# Fitting a nanobody to holo-[acyl-carrier-protein] synthase

Let us begin with a tryptophan, the only one in our target, sitting in a loop among helical leucines and arginines. The target is holo-[acyl-carrier-protein] synthase from Betaproteobacteria, and our binder is a nanobody. Every structure and binding effect we discuss is computed, and none is measured.

Here is the target: MIVGIGTDVVVIARMRALYDRWGDRLVNRILGEQERQVFQARLGRGQAGLARAVSYLAKRFAAKEAVGKALGCGLSSPMSLHSLQVLNNAAGAPQAVAQKGLASYLSERGLVVHISVSDEQDLAQAFAIVESQPPLSSH

And the starting nanobody: EVQLVESGGGLVQAGESLRLSCAASGSISIFFTAGWYRQPPGKQREGVAAITIFGKTYYAESVKGRFAISKANAKNTVYLQMNSLRPEDTAVYYCKVNTLDGTYWGQGTQVTVSS

Backbone model:
Amino acid sequence: MIVGIGTDVVVIARMRALYDRWGDRLVNRILGEQERQVFQARLGRGQAGLARAVSYLAKRFAAKEAVGKALGCGLSSPMSLHSLQVLNNAAGAPQAVAQKGLASYLSERGLVVHISVSDEQDLAQAFAIVESQPPLSSH
Amino acid sequence: EVQLVESGGGLVQAGESLRLSCAASGSISIFFTAGWYRQPPGKQREGVAAITIFGKTYYAESVKGRFAISKANAKNTVYLQMNSLRPEDTAVYYCKVNTLDGTYWGQGTQVTVSS
Repeated sequence: MIVGIGTDVVVIARMRALYDRWGDRLVNRILGEQERQVFQARLGRGQAGLARAVSYLAKRFAAKEAVGKALGCGLSSPMSLHSLQVLNNAAGAPQAVAQKGLASYLSERGLVVHISVSDEQDLAQAFAIVESQPPLSSH
Repeated sequence: EVQLVESGGGLVQAGESLRLSCAASGSISIFFTAGWYRQPPGKQREGVAAITIFGKTYYAESVKGRFAISKANAKNTVYLQMNSLRPEDTAVYYCKVNTLDGTYWGQGTQVTVSS
């Protein structure tokens, strides 16, 4: 059963402006450890790498906002920018990976989070759904 | 060192409005998130409202439609407009600010709503 949905859009130029001002401090505040490794790998690929790294940053922020909306708490407990990492699976699809506190919150409530992220020129877009584990009865 | 100065609290009648302010002083980066929390007498501190870096806002269900959070980035200030106040809104109100450098709390301002 779907119990929440959320969407978010981030203007990539706004994220780029913040990155130009704050650099790695911004990145470290938004991204978890594994996400930072991906960001740095993209950044290291020259000028095209910078654009892709900033798009990655914008997409992860949008995804975390979308998940917060779908949960109904925004970026407040149990959500935070570090309570969730968005990591690609073996097929290359982004997956929402909850950390300790958020992971416990979801597990205790039988909740699963699904996401979709994309970008188009100027915008990073994210969509999230929260669904409950199948109950024995829908009542 | 960042210091948060809250103001705007006080005693009001039910149905009236108050506007709380939380001004950050000292050397500060940007507000990543900012919010207001409250601690009613004899109860645990609870979240009231929050605003994120790109202006998205969130509210506790008990205040939704009555309270509005906003920020003025140029002034490093966060506001809470509280309308249609009720006796159950009586609490010490705290601001909380997440910056690139850390998380900071204000000292609290008392809001008392008499019936």

Numbering runs sequentially along each chain, without an antibody scheme. Each candidate is built on, and compared with, the best design so far, the incumbent.

## Tyrosine in place of Phe54, glutamate in place of Leu100, tyrosine in place of Gly102

In CDR2, Phe54 nestles among the target's Val10, Arg14, Met15, Leu18 and Phe61. In CDR3, Leu100 lies against target Trp22, Arg25, Leu26 and Arg29, while Gly102 grazes Arg29. Should these changes be adopted, the target is predicted to be held far more weakly.

No reliable pose emerges. Polar groups may suit these greasy patches poorly, but we cannot single out one change.

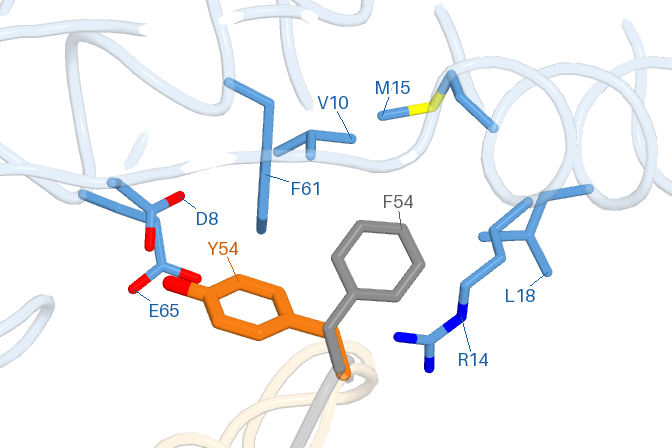
Tyrosine (orange) in place of Phe54 (gray), laid onto the earlier pose, with target residues including Val10, Met15 and Phe61 in blue. Dashes in these pictures mark polar contacts in a single prediction; a bond that most other predictions lack is treated as absent in the text.

## Histidine in place of Tyr58, arginine in place of Asn98, glutamate in place of Leu100

Tyr58, in CDR2, brushes the target's Glu65 and Lys69. In CDR3, Asn98 skims target Arg29, and Leu100 occupies the Trp22 patch. As a result of these changes, much predicted affinity is lost.

The pose is uncertain. Burying glutamate may be costly, as may bringing arginine near arginine.

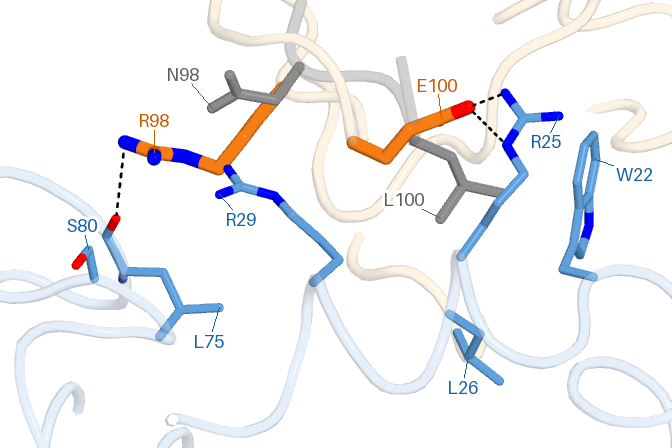
Glutamate in place of Leu100 and arginine in place of Asn98, with target Trp22, Arg25, Leu26 and Arg29.

## Alanine in place of Phe54, methionine in place of Leu100

Phe54 and Leu100 cover the patches around the target's Phe61 and Trp22, respectively. This pair of changes greatly weakens predicted binding.

We get no dependable pose, although both replacements are nonpolar. Losing the ring is a plausible cause, but methionine may contribute.

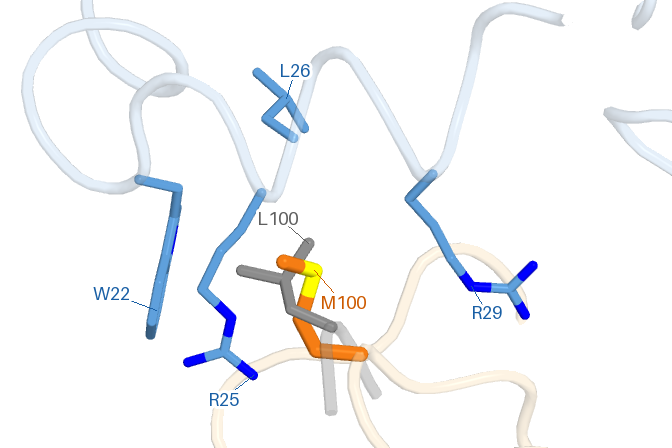
Methionine in place of Leu100, with target Trp22, Arg25, Leu26 and Arg29.

## Tryptophan in place of Phe32, glutamate in place of Asp101

Phe32, in CDR1, touches the target's Leu26, Arg29, Ile30 and Leu81. Asp101, in CDR3, forms a salt bridge with target Arg25. With these changes, the binder's predicted hold loosens.

Both side chains grow, perhaps beyond the available room, but we have no trustworthy pose to check.

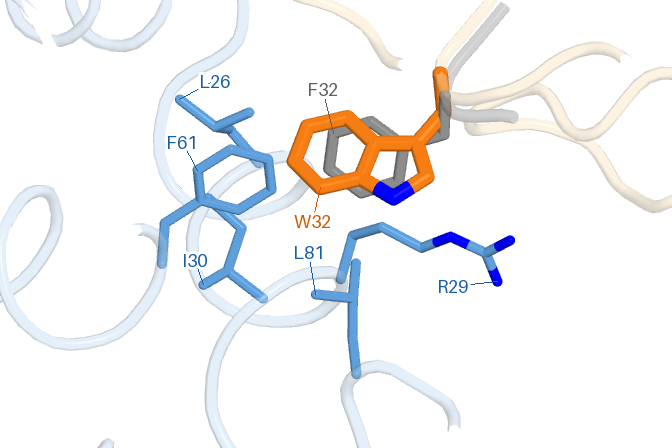
Tryptophan in place of Phe32, with target Leu26, Arg29, Ile30 and Leu81.

## Leucine in place of Ile30, aspartate in place of Thr99

The binder's Ile30, in CDR1, leans on target Trp22, and Thr99, in CDR3, makes a backbone hydrogen bond to target Arg29. Should both changes be adopted, the target is predicted to be held more tightly, so this becomes our incumbent.

Leu30 reaches target Leu18 as well as Trp22, and Asp99 keeps the backbone bond. Either broader packing or negative charge near arginine could explain the gain.

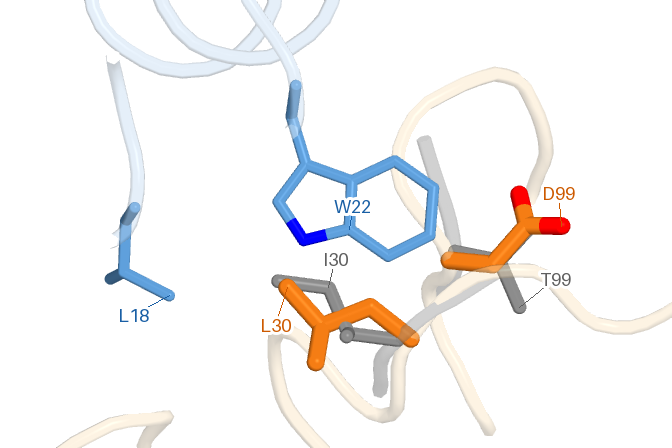
Leucine in place of Ile30 and aspartate in place of Thr99, with target Leu18 and Trp22.

## Arginine in place of Phe54

Phe54 sits in the target's largely hydrophobic pocket beside Arg14. Arginine here sharply weakens predicted binding.

No convincing pose results. The pocket probably disfavors a buried charge, especially next to another positive one.

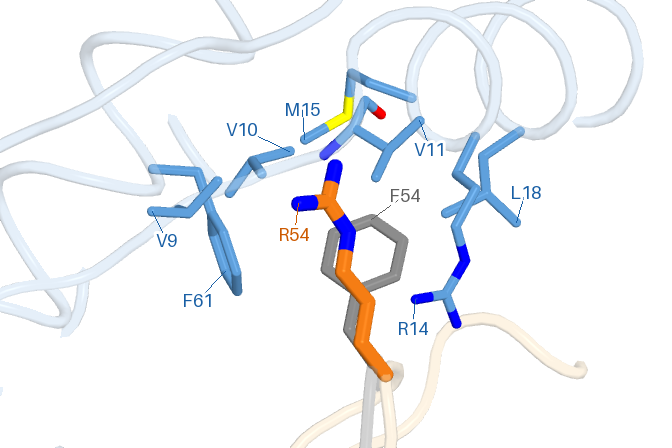
Arginine in place of Phe54, laid onto the earlier pose, with target Val10, Arg14, Met15 and Phe61.

## Glycine in place of Ile53

Next door in CDR2, Ile53 rests on the target's Leu18 and Phe61. With glycine, the modelled hold loosens greatly.

The binder cannot be placed with confidence. Glycine removes the side chain's packing and may also make the loop too flexible.

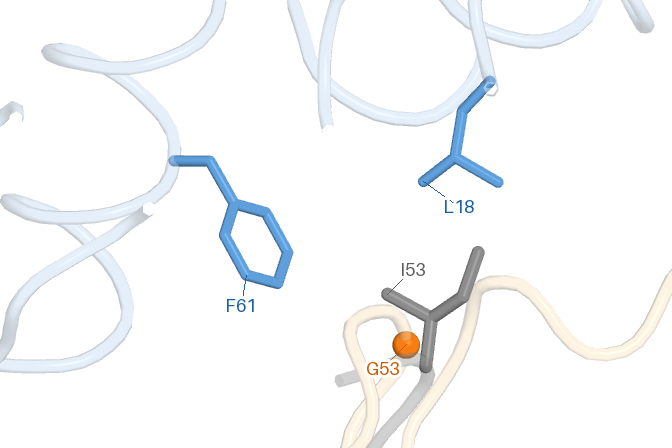
Glycine in place of Ile53, with target Leu18 and Phe61.

## Asparagine in place of Ser29, isoleucine in place of Phe32

Ser29, in CDR1, touches target Trp22, while Phe32 now meets target Leu26, Arg29, Ile30, Phe61 and Leu81. Should these changes be adopted, we expect the target to be held about equally tightly, and the incumbent stays.

Asn29 keeps Trp22, Ile32 keeps only Arg29, and the binder's Leu100 leaves that arginine. New packing between binder Thr33 and target Leu75 may compensate.

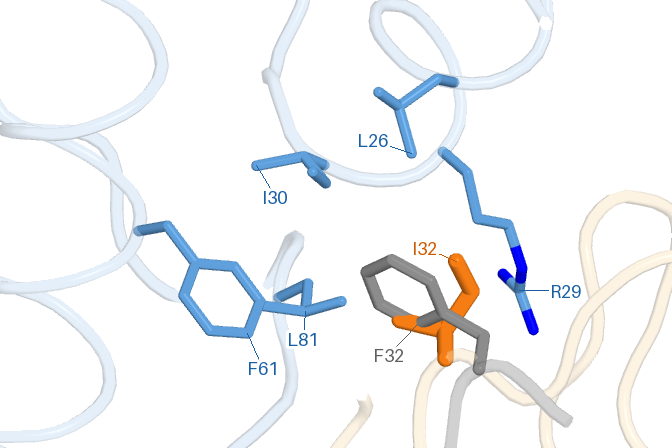
Isoleucine in place of Phe32, with target Leu26, Arg29, Phe61 and Leu81.

## Aspartate in place of Gly55

Gly55, in CDR2, has no lasting contact with the target. As a result of this change, predicted affinity is essentially neither gained nor lost, so we keep the incumbent.

Asp55 does form a salt bridge with target Arg14. Perhaps the cost of shedding water cancels the attraction.

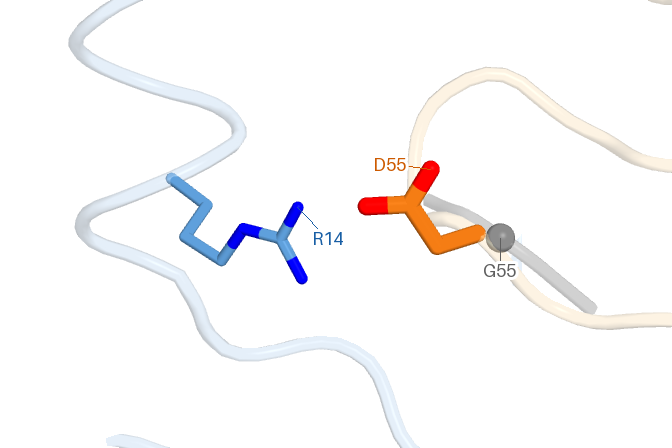
Aspartate in place of Gly55, with target Arg14.

## Leucine in place of Phe32, valine in place of Ile53

Phe32 fills the target's hollow by Leu26 and Leu81, and Ile53 touches target Leu18 and Phe61. Shrinking both leaves predicted binding about unchanged, and the incumbent stands.

Leu32 retains Arg29 and Leu81, and Val53 retains Leu18. Target Arg29 trades packing with binder Leu100 for hydrogen bonds with Gly102 and Thr103, possibly balancing the losses.

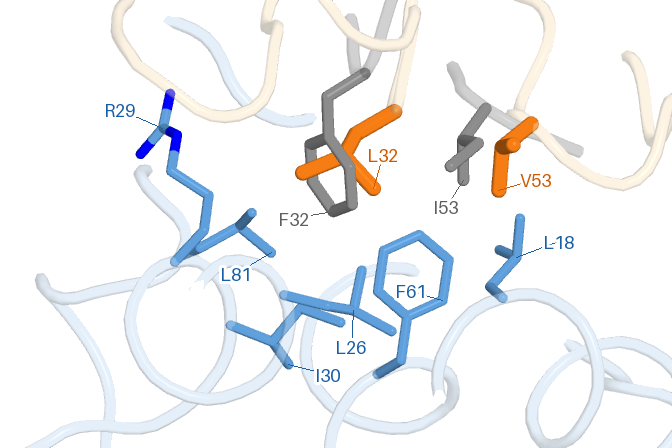
Leucine in place of Phe32 and valine in place of Ile53, with target Leu18, Arg29, Phe61 and Leu81.

## Valine in place of Ile53, aspartate in place of Gly55

Again Ile53 starts against target Leu18 and Phe61, and Gly55 has no steady partner. With these changes together, the predicted hold tightens, and we carry both forward.

Val53 keeps Leu18 and Asp55 pairs with target Arg14. Binder Tyr37 and Lys56 gain hydrogen bonds to target Ser76 and the Val9 backbone, respectively. Since aspartate alone makes little difference, valine may let the loop settle more favorably.

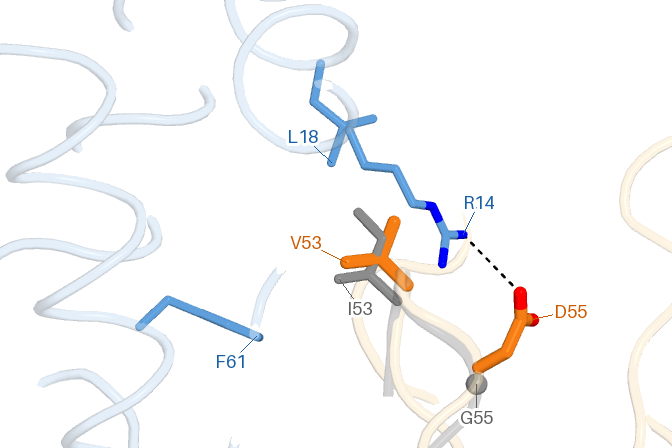
Valine in place of Ile53 and aspartate in place of Gly55, with target Arg14, Leu18 and Phe61.

## Serine in place of Lys56

Lys56, in CDR2, now forms a salt bridge with target Asp8 alongside its bond to Val9. Should serine be adopted, the target is expected to be held more tightly, giving us a new incumbent.

Ser56 hydrogen-bonds to target Asp8 and Lys69, and neighboring contacts shift, with binder Val53 gaining a backbone bond to target Arg14. Lys56 lies near target Lys69 in the starting design, so relief of repulsion may help.

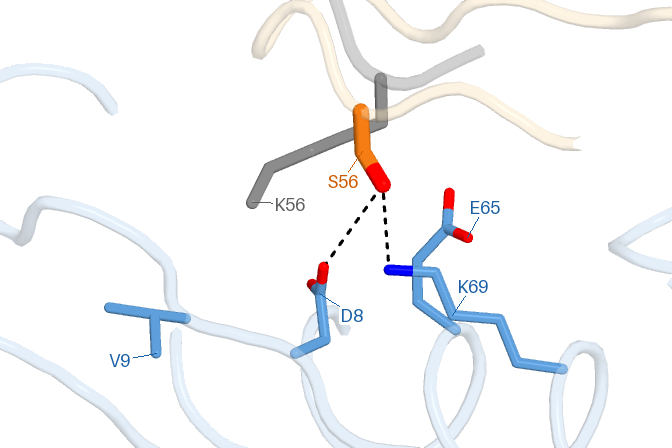
Serine in place of Lys56, with target Asp8, Val9, Glu65 and Lys69.

## Tyrosine in place of Phe32

Phe32 still contacts the target's Leu26, Arg29, Ile30, Phe61 and Leu81. As a result of one added hydroxyl, a great deal of computed affinity is lost.

Tyr32 keeps only Leu26 and Arg29. The hydrophobic hollow probably cannot accommodate the hydroxyl.

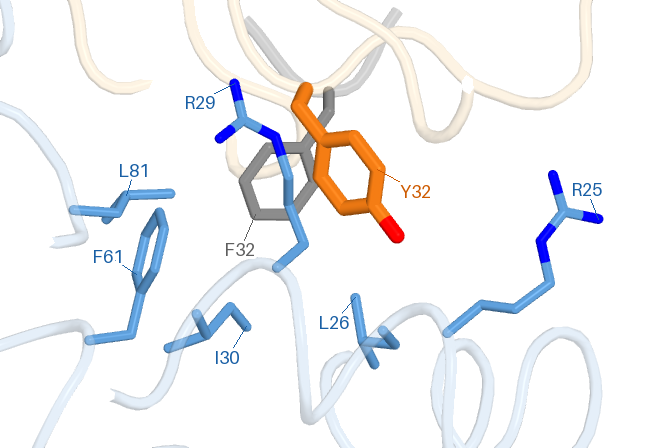
Tyrosine in place of Phe32, with target Leu26, Arg29, Ile30, Phe61 and Leu81.

## Phenylalanine in place of Leu30, valine in place of Thr33

In the incumbent's CDR1, Leu30 rests on target Trp22 and Thr33 grazes target Leu75. These changes leave modelled binding much as it is, and the candidate is set aside.

Phe30 adds target Leu18, while Val33 still only brushes Leu75. Binder Asn98 loses a hydrogen bond to target Arg29, perhaps offsetting the extra packing.

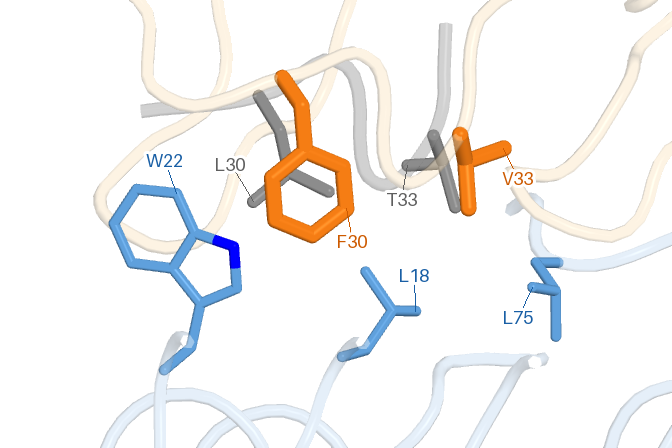
Phenylalanine in place of Leu30 and valine in place of Thr33, with target Leu18, Trp22 and Leu75.

## Leucine in place of Phe32, valine in place of Thr33, glutamate in place of Asn98

Phe32 occupies its hollow, Thr33 skims target Leu75, and Asn98 hydrogen-bonds to target Arg29. With these changes, the predicted hold tightens, and all three enter the incumbent.

Leu32 touches target Arg29 and Leu81, and Val33 now presses against Leu75. Arg29 gains a salt bridge from Glu98 and a hydrogen bond from binder Thr103. The changes may cooperate, and none earns the credit alone.

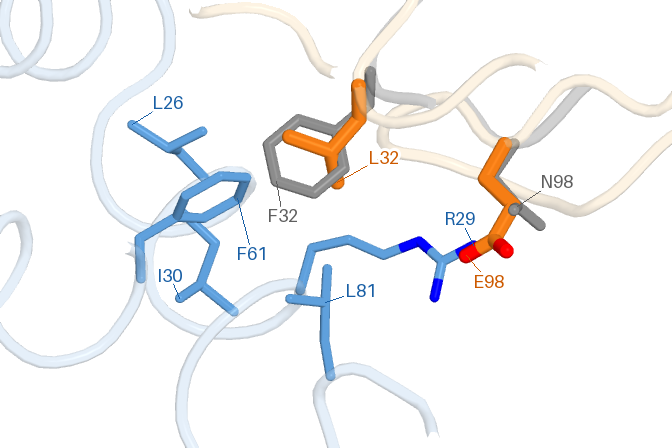
Leucine in place of Phe32 and glutamate in place of Asn98, with target Leu26, Arg29 and Leu81.

## Tyrosine in place of Ser56, serine in place of Asp99

Ser56 bonds to target Asp8 and Lys69, and Asp99 makes its backbone bond to target Arg29. Should these changes be adopted, the target is predicted to be held more weakly.

Tyr56 exchanges those hydrogen bonds for packing against target Glu65. Ser99 keeps the backbone bond, but binder Val53 loses its own, and Glu98 its salt bridge. Lost polar contacts or the missing negative charge could be responsible.

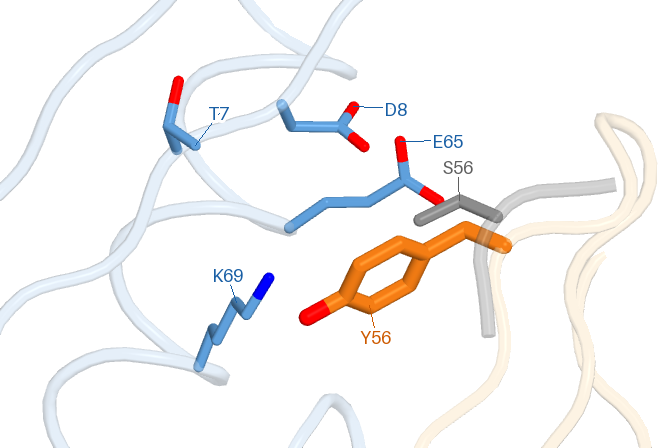
Tyrosine in place of Ser56, with target Asp8, Glu65 and Lys69.

## Alanine in place of Tyr58

Tyr58 now lies along the target's Gly72, Cys73 and Gly74, hydrogen-bonding to the Gly72 backbone. As a result of trimming it to alanine, predicted affinity is gained, and we keep the change.

Ala58 scarcely reaches the target, and binder Glu98 loses its salt bridge. However, binder Val33 gains target Leu81, and framework Tyr37 bonds to the backbone of target Ser77. Removing the ring may let the nanobody seat better.

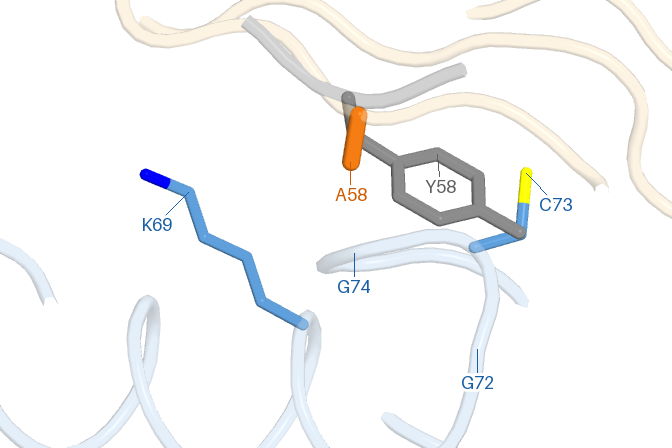
Alanine in place of Tyr58, with target Lys69, Gly72, Cys73 and Gly74.

## Isoleucine in place of Val53

Val53 touches target Leu18 and makes a backbone bond to target Arg14. Restoring isoleucine weakens predicted binding, so valine stays.

Ile53 keeps both contacts, and binder Glu98 even regains its salt bridge. But binder Phe54 loses its backbone bond to Arg14, suggesting that the extra bulk nudges the loop.

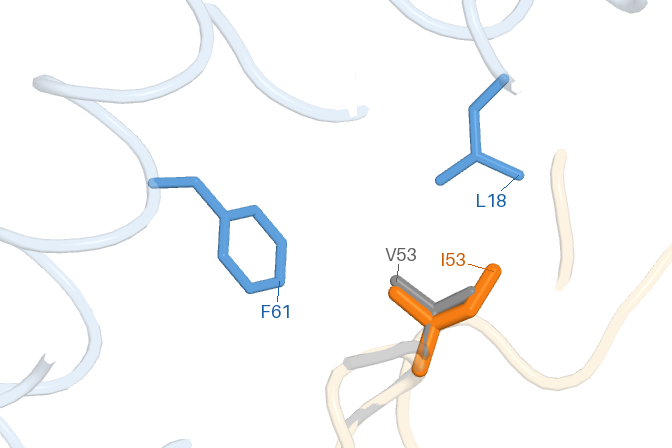
Isoleucine in place of Val53, with target Leu18 and Phe61.

## What this target wants

Our best design is the candidate that introduces Ala58, and it is predicted to bind far better than the start. It also carries Leu30, Leu32, Val33, Val53, Asp55, Ser56, Glu98 and Asp99, and its interface is modelled with confidence.

Here is its sequence: EVQLVESGGGLVQAGESLRLSCAASGSISLFLVAGWYRQPPGKQREGVAAITVFDSTAYAESVKGRFAISKANAKNTVYLQMNSLRPEDTAVYYCKVEDLDGTYWGQGTQVTVSS

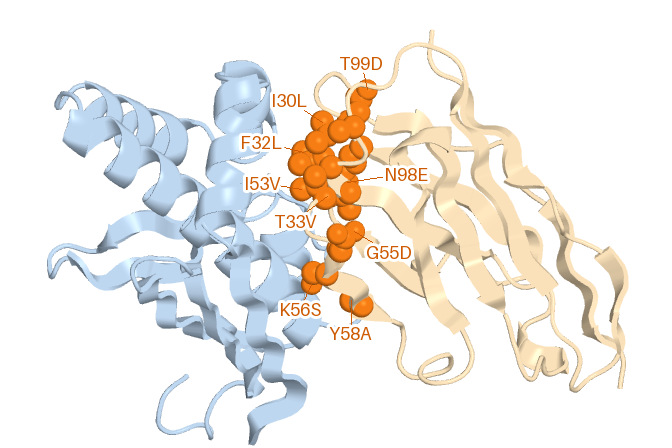
The final complex, with the target pale blue, the binder pale orange and side chains that differ from the start as orange spheres.

The predictions favor a hydrophobic core on the binder: phenylalanine at 54 in the target's Phe61 pocket, valine beside it at 53, and aliphatic residues at 30, 32 and 33. Leu100 covers target Trp22 and seems worth keeping, although it is never changed alone.

Around that core, they favor Asp55 and Asp101 facing target Arg14 and Arg25, CDR3 hydrogen bonds to target Arg29, and small hydroxyl residues at 52 and 56 toward the target's charged Asp8, Glu65 and Lys69 cluster. At 58, they prefer alanine to tyrosine.

They discourage arginine at 54, glycine at 53 and tyrosine at 32 and, less certainly, glutamate at 100 and bulk at 56. Throughout, overall fit appears to matter more to predicted binding than any single added salt bridge.